User: The target is a DUF302 domain-containing protein from Magnetococcales, possibly one domain of a longer chain. The binder is a nanobody. Residues are counted straight along each chain, not in an antibody scheme.
Target: MIKQVSGDFSSTVEAAKKALADNGFGVLTEIDVSATLKKKLDVEYPKTLILGACNPKLAHQALQFDADIATLMPCNVVVRENAEGQVEVAAINPEIGKTLTSDATMLEVLEQGTQKLRSALNALS
Starting nanobody: QVQLQESGGGLVQPGGSLTLSCAASGYTSILRAMGWFRQAPGKENEGVAAILTFNGRATYADSVKGRFTISRDNAKDTVYLRMNSLKPEDTAIYYCASVDLLSDSPDGPDYWGQGTQVTVSS

Here is the predicted structure of the unmutated complex.
Amino acid sequence: MIKQVSGDFSSTVEAAKKALADNGFGVLTEIDVSATLKKKLDVEYPKTLILGACNPKLAHQALQFDADIATLMPCNVVVRENAEGQVEVAAINPEIGKTLTSDATMLEVLEQGTQKLRSALNALS
Amino acid sequence: QVQLQESGGGLVQPGGSLTLSCAASGYTSILRAMGWFRQAPGKENEGVAAILTFNGRATYADSVKGRFTISRDNAKDTVYLRMNSLKPEDTAIYYCASVDLLSDSPDGPDYWGQGTQVTVSS
């Protein structure tokens, strides 16, 4: 899922955090990819930030079902500049997790997560 | 424990091509980057190219842009550096390197390969 936005990188990061919070996601981790690549691999990379987002109610339900489901958490949201200097927000599709279970309760948890994450991305302008 | 094994170095004429490979093993995280450094005789080590293994996006040093291509095969946990239009200035030991993006180590790559020699000479 990819959303191109009209704001600058910094304002888009703040808007993404707010949109995630409004949909029940907390940001647990931030990875500054471009800074890390410069520091560790001596290369330049367009501005790129990974936000590790987690909805605690959905995460609690998932962990009660299968402790190994934690490998699907958090749901990563990326704020990045493209080659034209435009800012994009991308999220992994949580529906990938639906291939890992046939349990009806777990499928409902994954569907709620997908709907909330899509709502957060759709709130960005 | 992560291990990196390079292959594909050798002697080539100016204008020629080589492809380097770096096979990785022992990773437990998909949030990683892999890349190549090189060190020519009497020069400092320099970054050449890097790729984000989870999405395949790549970046290059200006000196190799347009001539070198980094790519990945996640099924094999392998990264490739295709080097075209090679020049004598590209002569160096090439090192595979990797970074766990969740690691907070202070400087440089988290893991290194042993190096493979590339020599561009007529």
């Amino acid at each position: 899922m990819i959303k191109q936005v009209s704001g600058d990188f910094s304002s888009t990061v703040e808007a993404a955090k707010k949109a995630l919070a409004d949909n029940g996601f907390g940001v647990l981790t931030e990875i500054d990819v471009s800074a890390t690549l410069k520091k560790k691999l001596d290369v330049e990379y367009p501005k790129t930030l990974i936000l590790g987002a987690c909805n605690p109610k959905l995460a609690h339900q998932a962990l009660q079902f299968d402790a190994d489901i934690a490998t699907l958490m958090p749901c990563n949201v990326v704020v990045r500049e493209n080659a034209e200097g435009q800012v994009e927000v991308a999220a992994i599709n949580p529906e990938i997790g639906k291939t890992l279970t046939s349990d009806a309760t777990m499928l409902e948890v994954l569907e709620q997560g997908t709907q909330k994450l899509r709502s957060a991305l759709n709130a960005l302008s | 424990q992560v291990q990196l094994q390079e292959s594909g170095g050798g002697l080539v004429q100016p204008g020629g091509s080589l492809t380097l490979s770096c096979a990785a093993s022992g990773y437990t995280s998909i949030l990683r980057a892999m890349g190549w450094f090189r060190q020519a005789p009497g020069k400092e080590n320099e970054g050449v190219a890097a790729i984000l293994t989870f999405n395949g996006r790549a970046t290059y040093a200006d000196s190799v842009k347009g001539r070198f291509t980094i790519s990945r095969d996640n099924a094999k946990d392998t990264v490739y550096l295709r080097m075209n239009s090679l020049k004598p200035e590209d002569t160096a030991i090439y090192y595979c390197a990797s970074v766990d993006l969740l690691s907070d180590s202070p400087d440089g790559p988290d893991y290194w390969g042993q190096g493979t020699q590339v020599t561009v000479s007529s």
What does the binding site look like?

Expert: It has an oily side and a charged side. The target's V33, L37 and L41 lie on a helix, with I31 and I50 on strands nearby. Its K39 and K40 add positive charge on the same helix, R80 adds more on a strand, and D42 and E44 form an acidic loop with V43 and Y45. In the starting model, the binder's CDR2 residue L52 sits on V33, L37 and Y45, its T59 lies along V43, E44 and Y45, and its CDR3 covers the helix, where D110 forms a salt bridge with K40. The structures and the effects on binding are all computed, and no experiment has tested them.

User: Take a mutant with F54Y in CDR2 and L101T in CDR3. F54 only brushes the target's I50, while L101 rests on T36. What happens?

Expert: The mutant is a poorer predicted binder, so the start remains the running best. The model finds no placement it trusts, so new contacts can't be read. Threonine is smaller and more polar than leucine, which may weaken the cover over the helix, but the two replacements are not separated here.

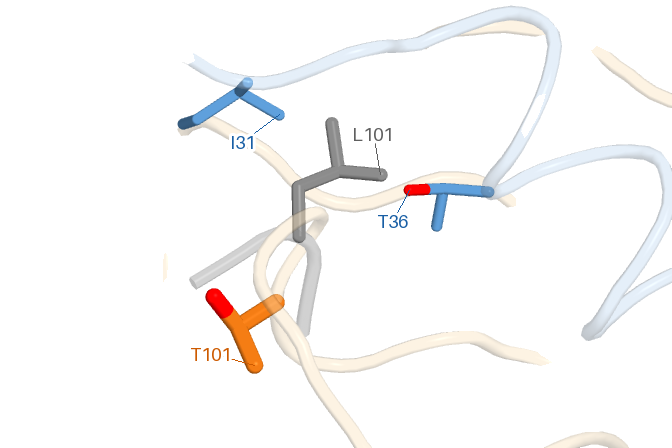
The L101T replacement near the target's I31 and T36, with the old side chain in gray, the new one in orange and target residues in blue. These views use one predicted model apiece and draw its polar contacts as dashes; the text counts only contacts that most of the models share.

User: Next, three CDR3 replacements in the starting design: L102E, P106G and G108T. L102 packs against the target's I31, P106 grazes K39, and G108 grazes K39 and K40.

Expert: This mutant is expected to enhance affinity, and all three replacements carry forward. E102 now only skims I31, G106 lightly meets K39 and K40, and T108 lightly meets K40. Elsewhere, the binder's S105 adds a backbone hydrogen bond to K40, and P109 leans on K40. A negative charge at 102 plausibly suits a lysine-rich surface, though the model shows no direct salt bridge from it.

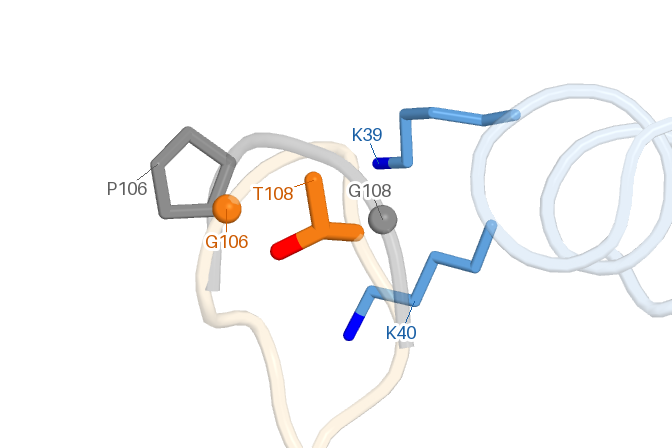
The P106G and G108T replacements beside the target's K39 and K40.

User: Now A50V in CDR2 with D107E in CDR3. A50 lightly touches the target's L41 and V43, and D107 packs against K39.

Expert: A predicted loss, so neither is kept. V50 presses on V43, and E107 holds on to K39. But the binder's F37 shifts from D42 to V43, G47 loses its backbone hydrogen bond to D42, and L52 lets go of L37. R57 does gain contacts with Y45 and R80. Since D107E preserves the charge, the extra bulk of valine at 50 is one possible cause of the shift.

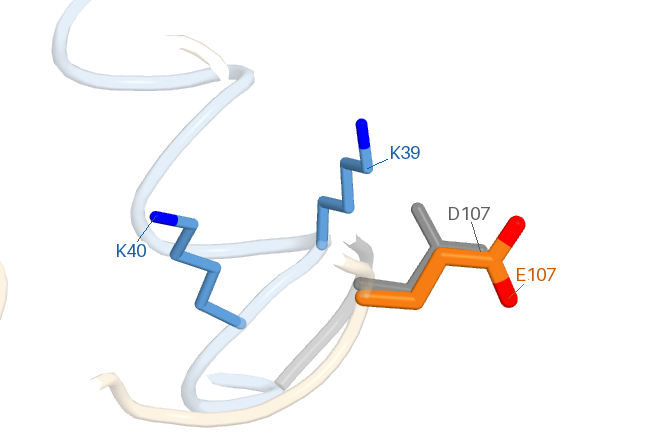
The D107E replacement beside the target's K39 and K40.

User: What about I30R in CDR1 and R57G in CDR2? I30 just reaches the target's L72, and R57 sits close to R80.

Expert: By the model, this mutant is more likely to bind, and R30 and G57 join the running best. R30 skims T71, L72 and N93, while G57 keeps only a light touch on Y45. Two positive charges repel, so taking R57 away from R80 probably helps, although I30R could contribute too.

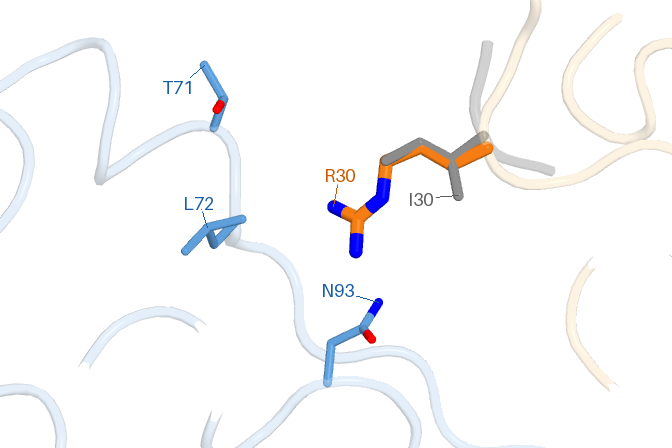
The I30R replacement near the target's T71, L72 and N93.

User: Try R30H, L101F and T108S together. R30 skims the target's T71, L72 and N93, L101 rests on T36, and T108 brushes K40.

Expert: It is expected to be a weaker binder, and the running best stands. H30 has no lasting contact. F101 spreads over I31, V33, T36 and L37, S108 grazes K39 and K40, and the binder's S103 gains a backbone hydrogen bond to K40. Against that, the binder's L31 loses its packing on I50. The contacts don't settle why the balance is unfavorable; the broader reach of phenylalanine evidently doesn't rescue the mutant.

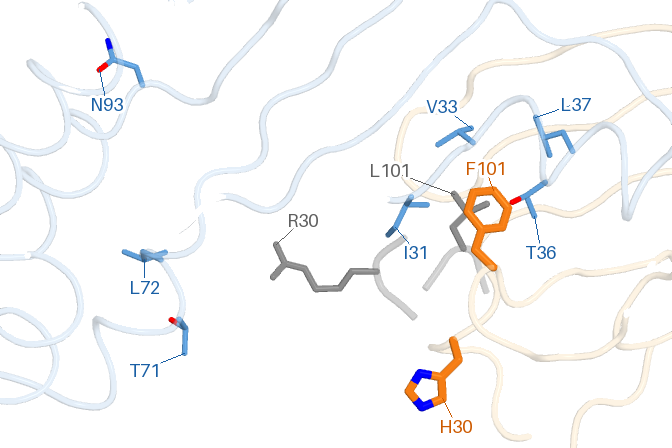
The R30H and L101F replacements, with the target's I31, V33, T36, L37, T71, L72 and N93.

User: R30H again, this time with A97I and S103P in CDR3. A97 lightly meets the target's L41, and S103 lightly meets K40.

Expert: The model gives a large predicted loss, and nothing is kept. H30 again finds no steady partner. I97 packs on L41, and P103 only grazes the target's E30. The binder's L101 and E102 pick up V33 and I31, yet F37 and G47 both lose D42, and T59 comes off E44. The bulk of isoleucine at 97 may push the framework away from that loop, but three replacements came together.

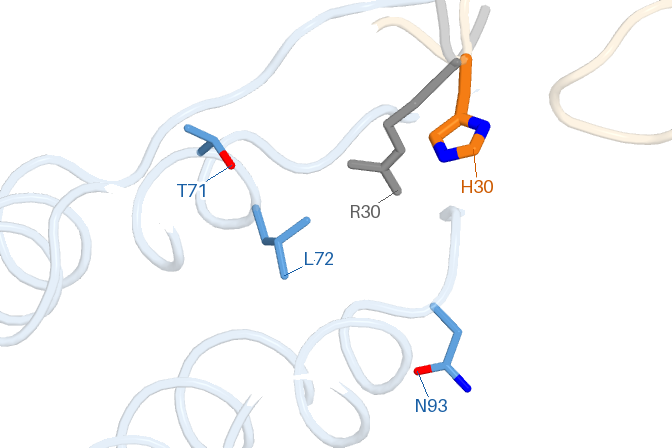
The R30H replacement near the target's T71, L72 and N93.

User: Consider F54Y with P109A. In the running best, F54 packs on the target's I50 and I92, and P109 packs on K40 and L41.

Expert: The prediction barely moves, so the running best keeps F54 and P109. Y54 stays on I50 but leaves I92. A109 trades its packing for a backbone-to-backbone hydrogen bond with K40, and D107 no longer packs on K39. Tyrosine is still aromatic, which may be why the site accepts it.

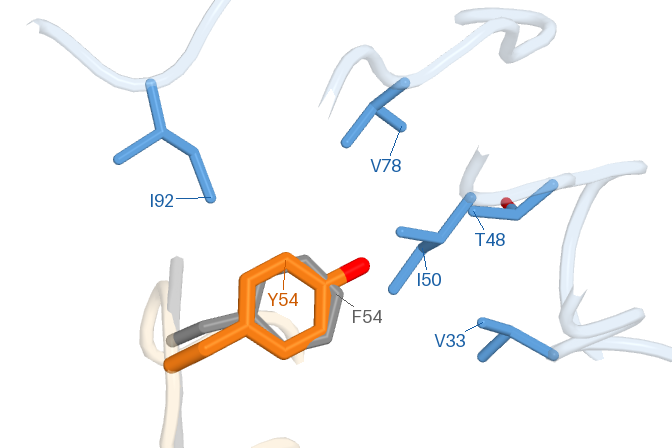
The F54Y replacement among the target's V33, T48, I50, V78 and I92.

User: And F54Y with M34V in CDR1? M34 makes a slight contact with the target's L41, and F54 packs on I50 and I92.

Expert: Affinity is expected to stay about level, and the running best is unchanged. V34 keeps the slight contact with L41, and Y54 again holds I50 without I92. Both replacements are mild, swapping one oily residue for another and one aromatic ring for another.

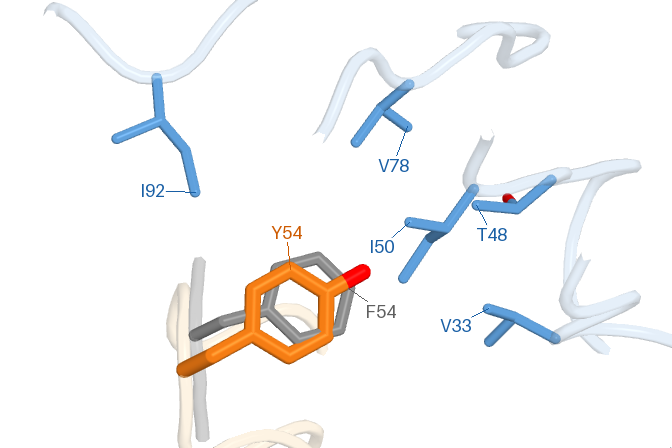
The F54Y replacement, in the mutant that also carries M34V, near the target's V33, T48, I50, V78 and I92.

User: How about G106S with D107N in CDR3? G106 skims the target's K39 and K40, and D107 packs on K39.

Expert: No clear change is predicted, so neither is adopted. S106 skims the same two lysines, N107 still packs on K39, and S103 gains a backbone hydrogen bond to K40. Asparagine is close to aspartate in size but uncharged, so packing at 107 may matter more than its charge.

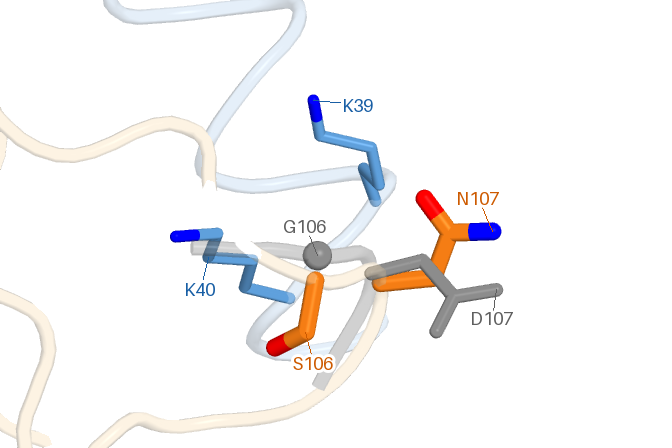
The G106S and D107N replacements beside the target's K39 and K40.

User: Now L31V in CDR1 and L52S in CDR2. L31 packs on the target's I50, and L52 packs on V33, L37 and Y45.

Expert: This is a much poorer predicted binder, and both leucines stay. The model offers no reliable pose, so there are no new contacts to compare. Small, polar serine is a poor match for the oily patch that L52 fills, which is a likely reason, though L31V is not ruled out.

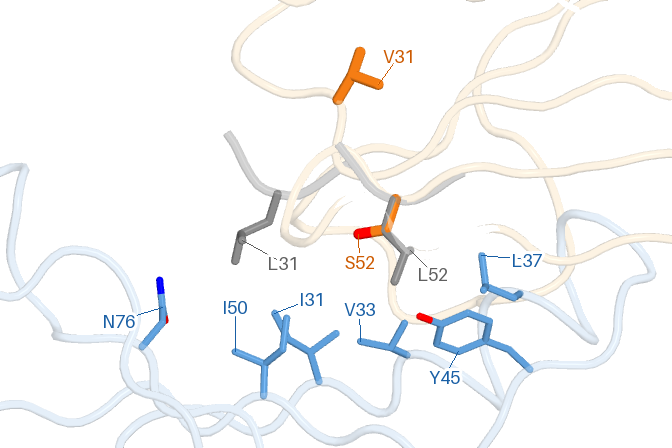
The L31V and L52S replacements laid onto the earlier design's pose, near the target's I31, V33, L37, Y45, I50 and N76.

User: Then F54W, G106L and D107V. F54 packs on the target's I50 and I92, G106 skims K39 and K40, and D107 packs on K39.

Expert: The mutant is far less likely to bind, by the model, and the running best holds. Again no pose is trustworthy. Tryptophan may be too large for the spot where phenylalanine and tyrosine fit, and two oily residues beside lysines look unhelpful, but the trio can't be untangled.

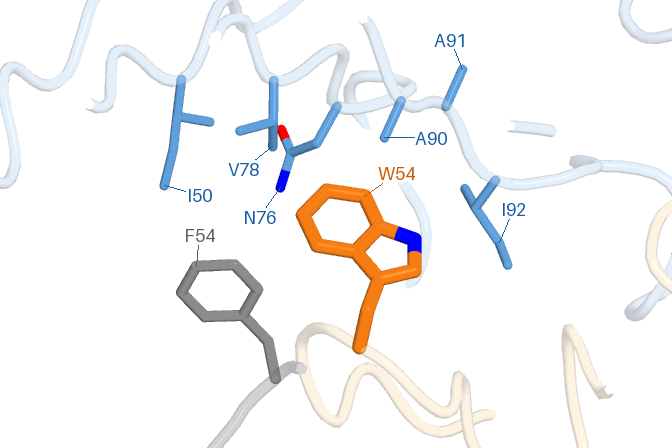
The F54W replacement near the target's I50, N76, V78, A90, A91 and I92.

User: What do R30K and L31P do in CDR1? R30 skims the target's T71, L72 and N93, and L31 packs on I50.

Expert: They are expected to reduce affinity sharply, so both are dropped. K30 has no steady contact, and P31 merely grazes N76, although E102 now packs on I31. Lysine keeps the positive charge, so charge alone doesn't explain the fall; losing leucine's oily contact with I50 is a plausible part of it.

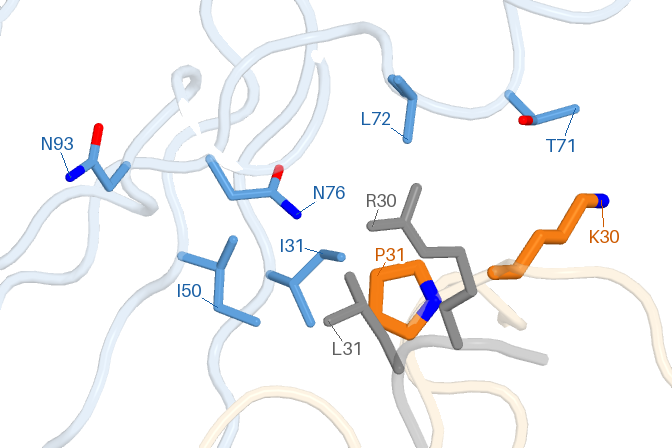
The R30K and L31P replacements near the target's I31, I50, T71, L72, N76 and N93.

User: F54Y once more, now with its neighbor N55D. F54 packs on the target's I50 and I92, and N55 lightly touches Y45 and R80.

Expert: A predicted gain, and Y54 and D55 enter the running best. Y54 covers both I50 and I92, and D55 forms a salt bridge with R80. That pairing of opposite charges is the likelier source, since F54Y made little difference in its two level mutants, but N55D was never tried alone.

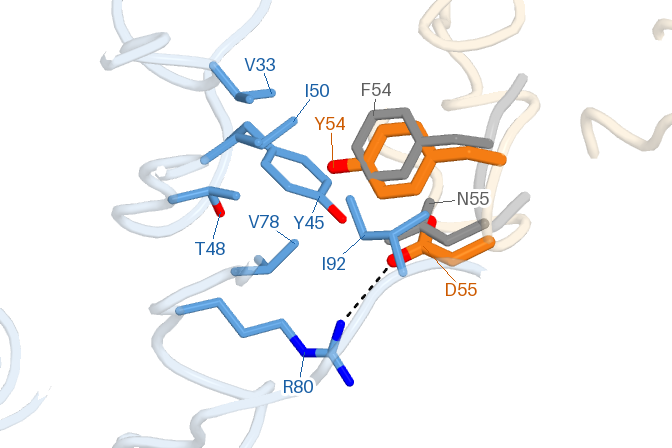
The F54Y and N55D replacements with the target's V33, Y45, T48, I50, V78, R80 and I92.

User: Suppose Y54F and D55V are combined with G106D. Y54 packs on the target's I50 and I92, D55 is paired with R80, and G106 skims K39 and K40.

Expert: That is expected to be a much weaker binder, and the running best is kept. F54 still covers I50 and I92, and D106 still skims the lysines, but V55 only brushes R80. Valine has no charge to offer the arginine, so the lost salt bridge is the most visible damage.

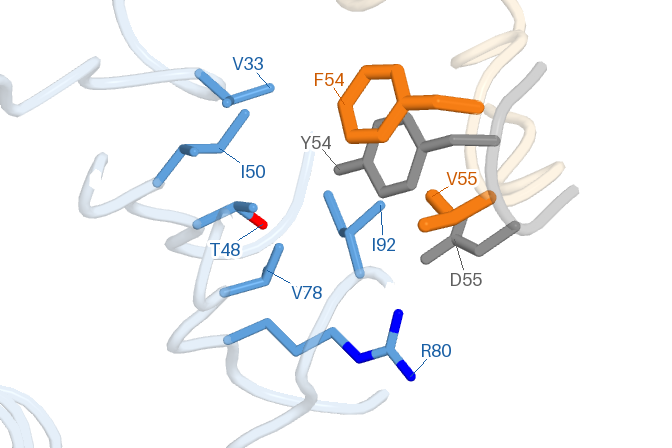
The Y54F and D55V replacements near the target's V33, T48, I50, V78, R80 and I92.

User: Next come R30G and L31S in CDR1 with D107G in CDR3. R30 now packs on the target's I96, L31 on I50, and D107 on K39.

Expert: The model predicts a loss, and all three are rejected. G30 and S31 have no steady contact, and G107 just skims K39 and K40. Each new side chain is smaller, so lost contact surface is a reasonable explanation, shared among the three.

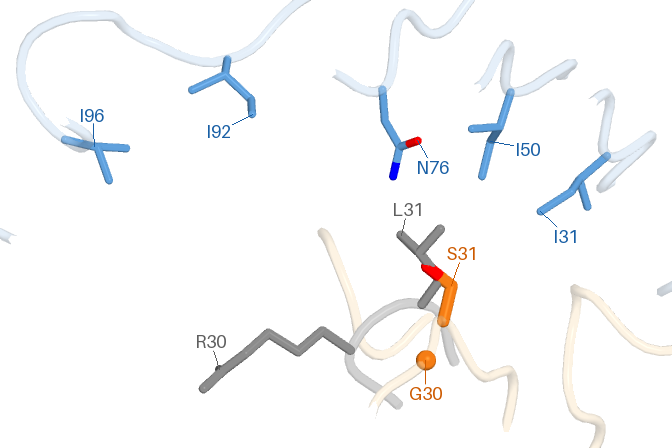
The R30G and L31S replacements near the target's I31, I50, N76, I92 and I96.

User: Here is T59S in CDR2 with D107W and T108V in CDR3. T59 packs on the target's V43, E44 and Y45 and its side chain hydrogen-bonds to the backbone of E44; D107 packs on K39, and T108 grazes K40.

Expert: Predicted affinity drops steeply, so the running best is untouched. S59 keeps the hydrogen bond and its packing on V43 and Y45, but not on E44. W107 still packs on K39, V108 still grazes K40, and L31 loses I50. Those modest changes don't fully explain so large a fall.

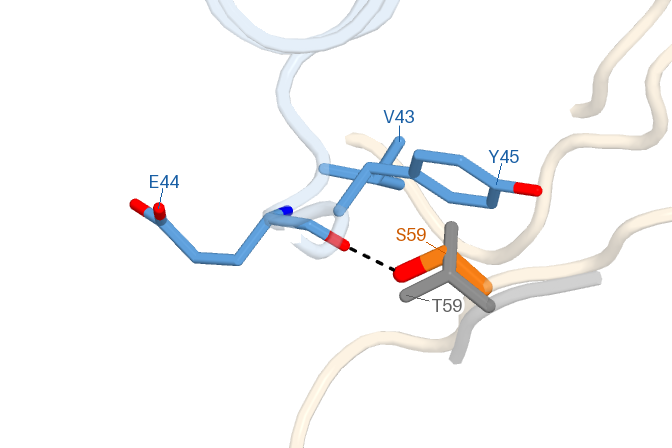
The T59S replacement beside the target's V43, E44 and Y45.

User: And T59H with L101I? T59 has the same contacts as before, and L101 rests on the target's T36.

Expert: Another large predicted loss; T59 and L101 remain. No dependable pose emerges. Histidine is bulkier than threonine and may not fit against the acidic loop, though L101I, a subtle change of shape, could also play a part.

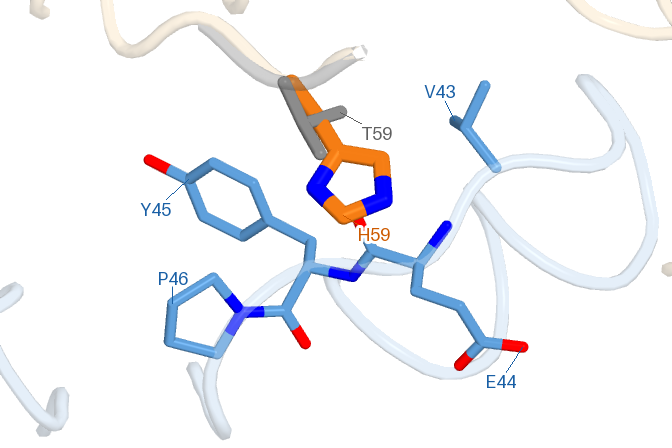
The T59H replacement laid onto the earlier design's pose, near the target's V43, E44, Y45 and P46.

User: What of A33V in CDR1 and V99A in CDR3? A33 lightly touches the target's L37 and L41, and V99 packs on K40 and L41.

Expert: The mutant is a far poorer predicted binder, and neither replacement is retained. The model can't place it with confidence. Alanine offers less oily surface than valine at 99, while valine at 33 adds bulk in a close spot; either could be at fault.

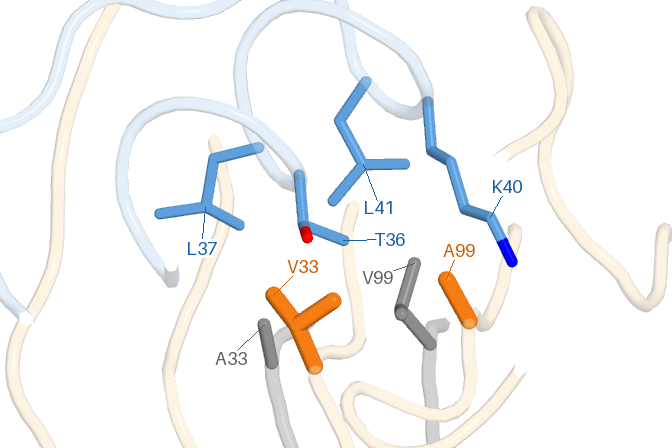
The A33V and V99A replacements near the target's T36, L37, K40 and L41.

User: Which design is best overall, then?

Expert: It is the mutant that brought in Y54 and D55, built on the earlier gains. Against the start it carries I30R, F54Y, N55D, R57G, L102E, P106G and G108T, and it is expected to be a far stronger binder, with moderate confidence in the modeled interface.
Best design: QVQLQESGGGLVQPGGSLTLSCAASGYTSRLRAMGWFRQAPGKENEGVAAILTYDGGATYADSVKGRFTISRDNAKDTVYLRMNSLKPEDTAIYYCASVDLESDSGDTPDYWGQGTQVTVSS

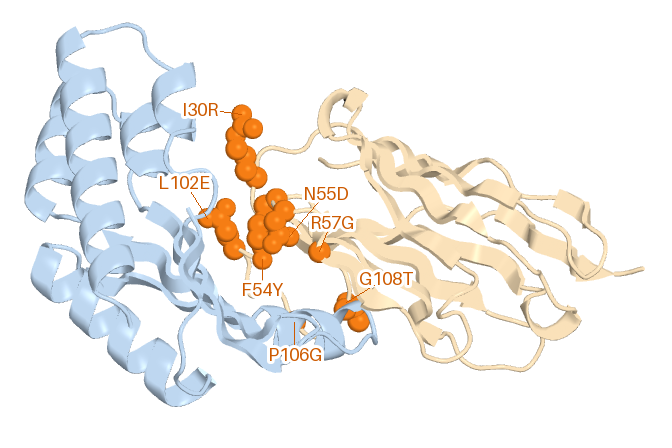
The whole final complex, with the target in pale blue, the binder in pale orange, and side chains that differ from the start as orange spheres.

User: So what does this target want from a binder?

Expert: The predictions favor oily side chains over its oily patches: L52 on V33, L37 and Y45, L31 on I50, L101 on T36, and V99 on K40 and L41. Every replacement tried at these positions came in a losing mutant, though always with company. At 54, an aromatic ring suits I50 and I92; phenylalanine and tyrosine both serve, while tryptophan appeared only in a large loss.

Near R80, they favor a negative charge, as with D55, and no positive one, as with the original R57. Around K39 and K40, D110 provides a salt bridge, S105 a hydrogen bond, and D107 packing that asparagine can also supply. At the acidic loop, keep T59, whose serine and histidine versions both sat in losing mutants, and avoid disturbing F37 and G47 at D42. Bulk at 50 or 97 coincided with such disturbance. R30 is worth keeping, since histidine, lysine and glycine there all came with losses, but no mutant tested it alone.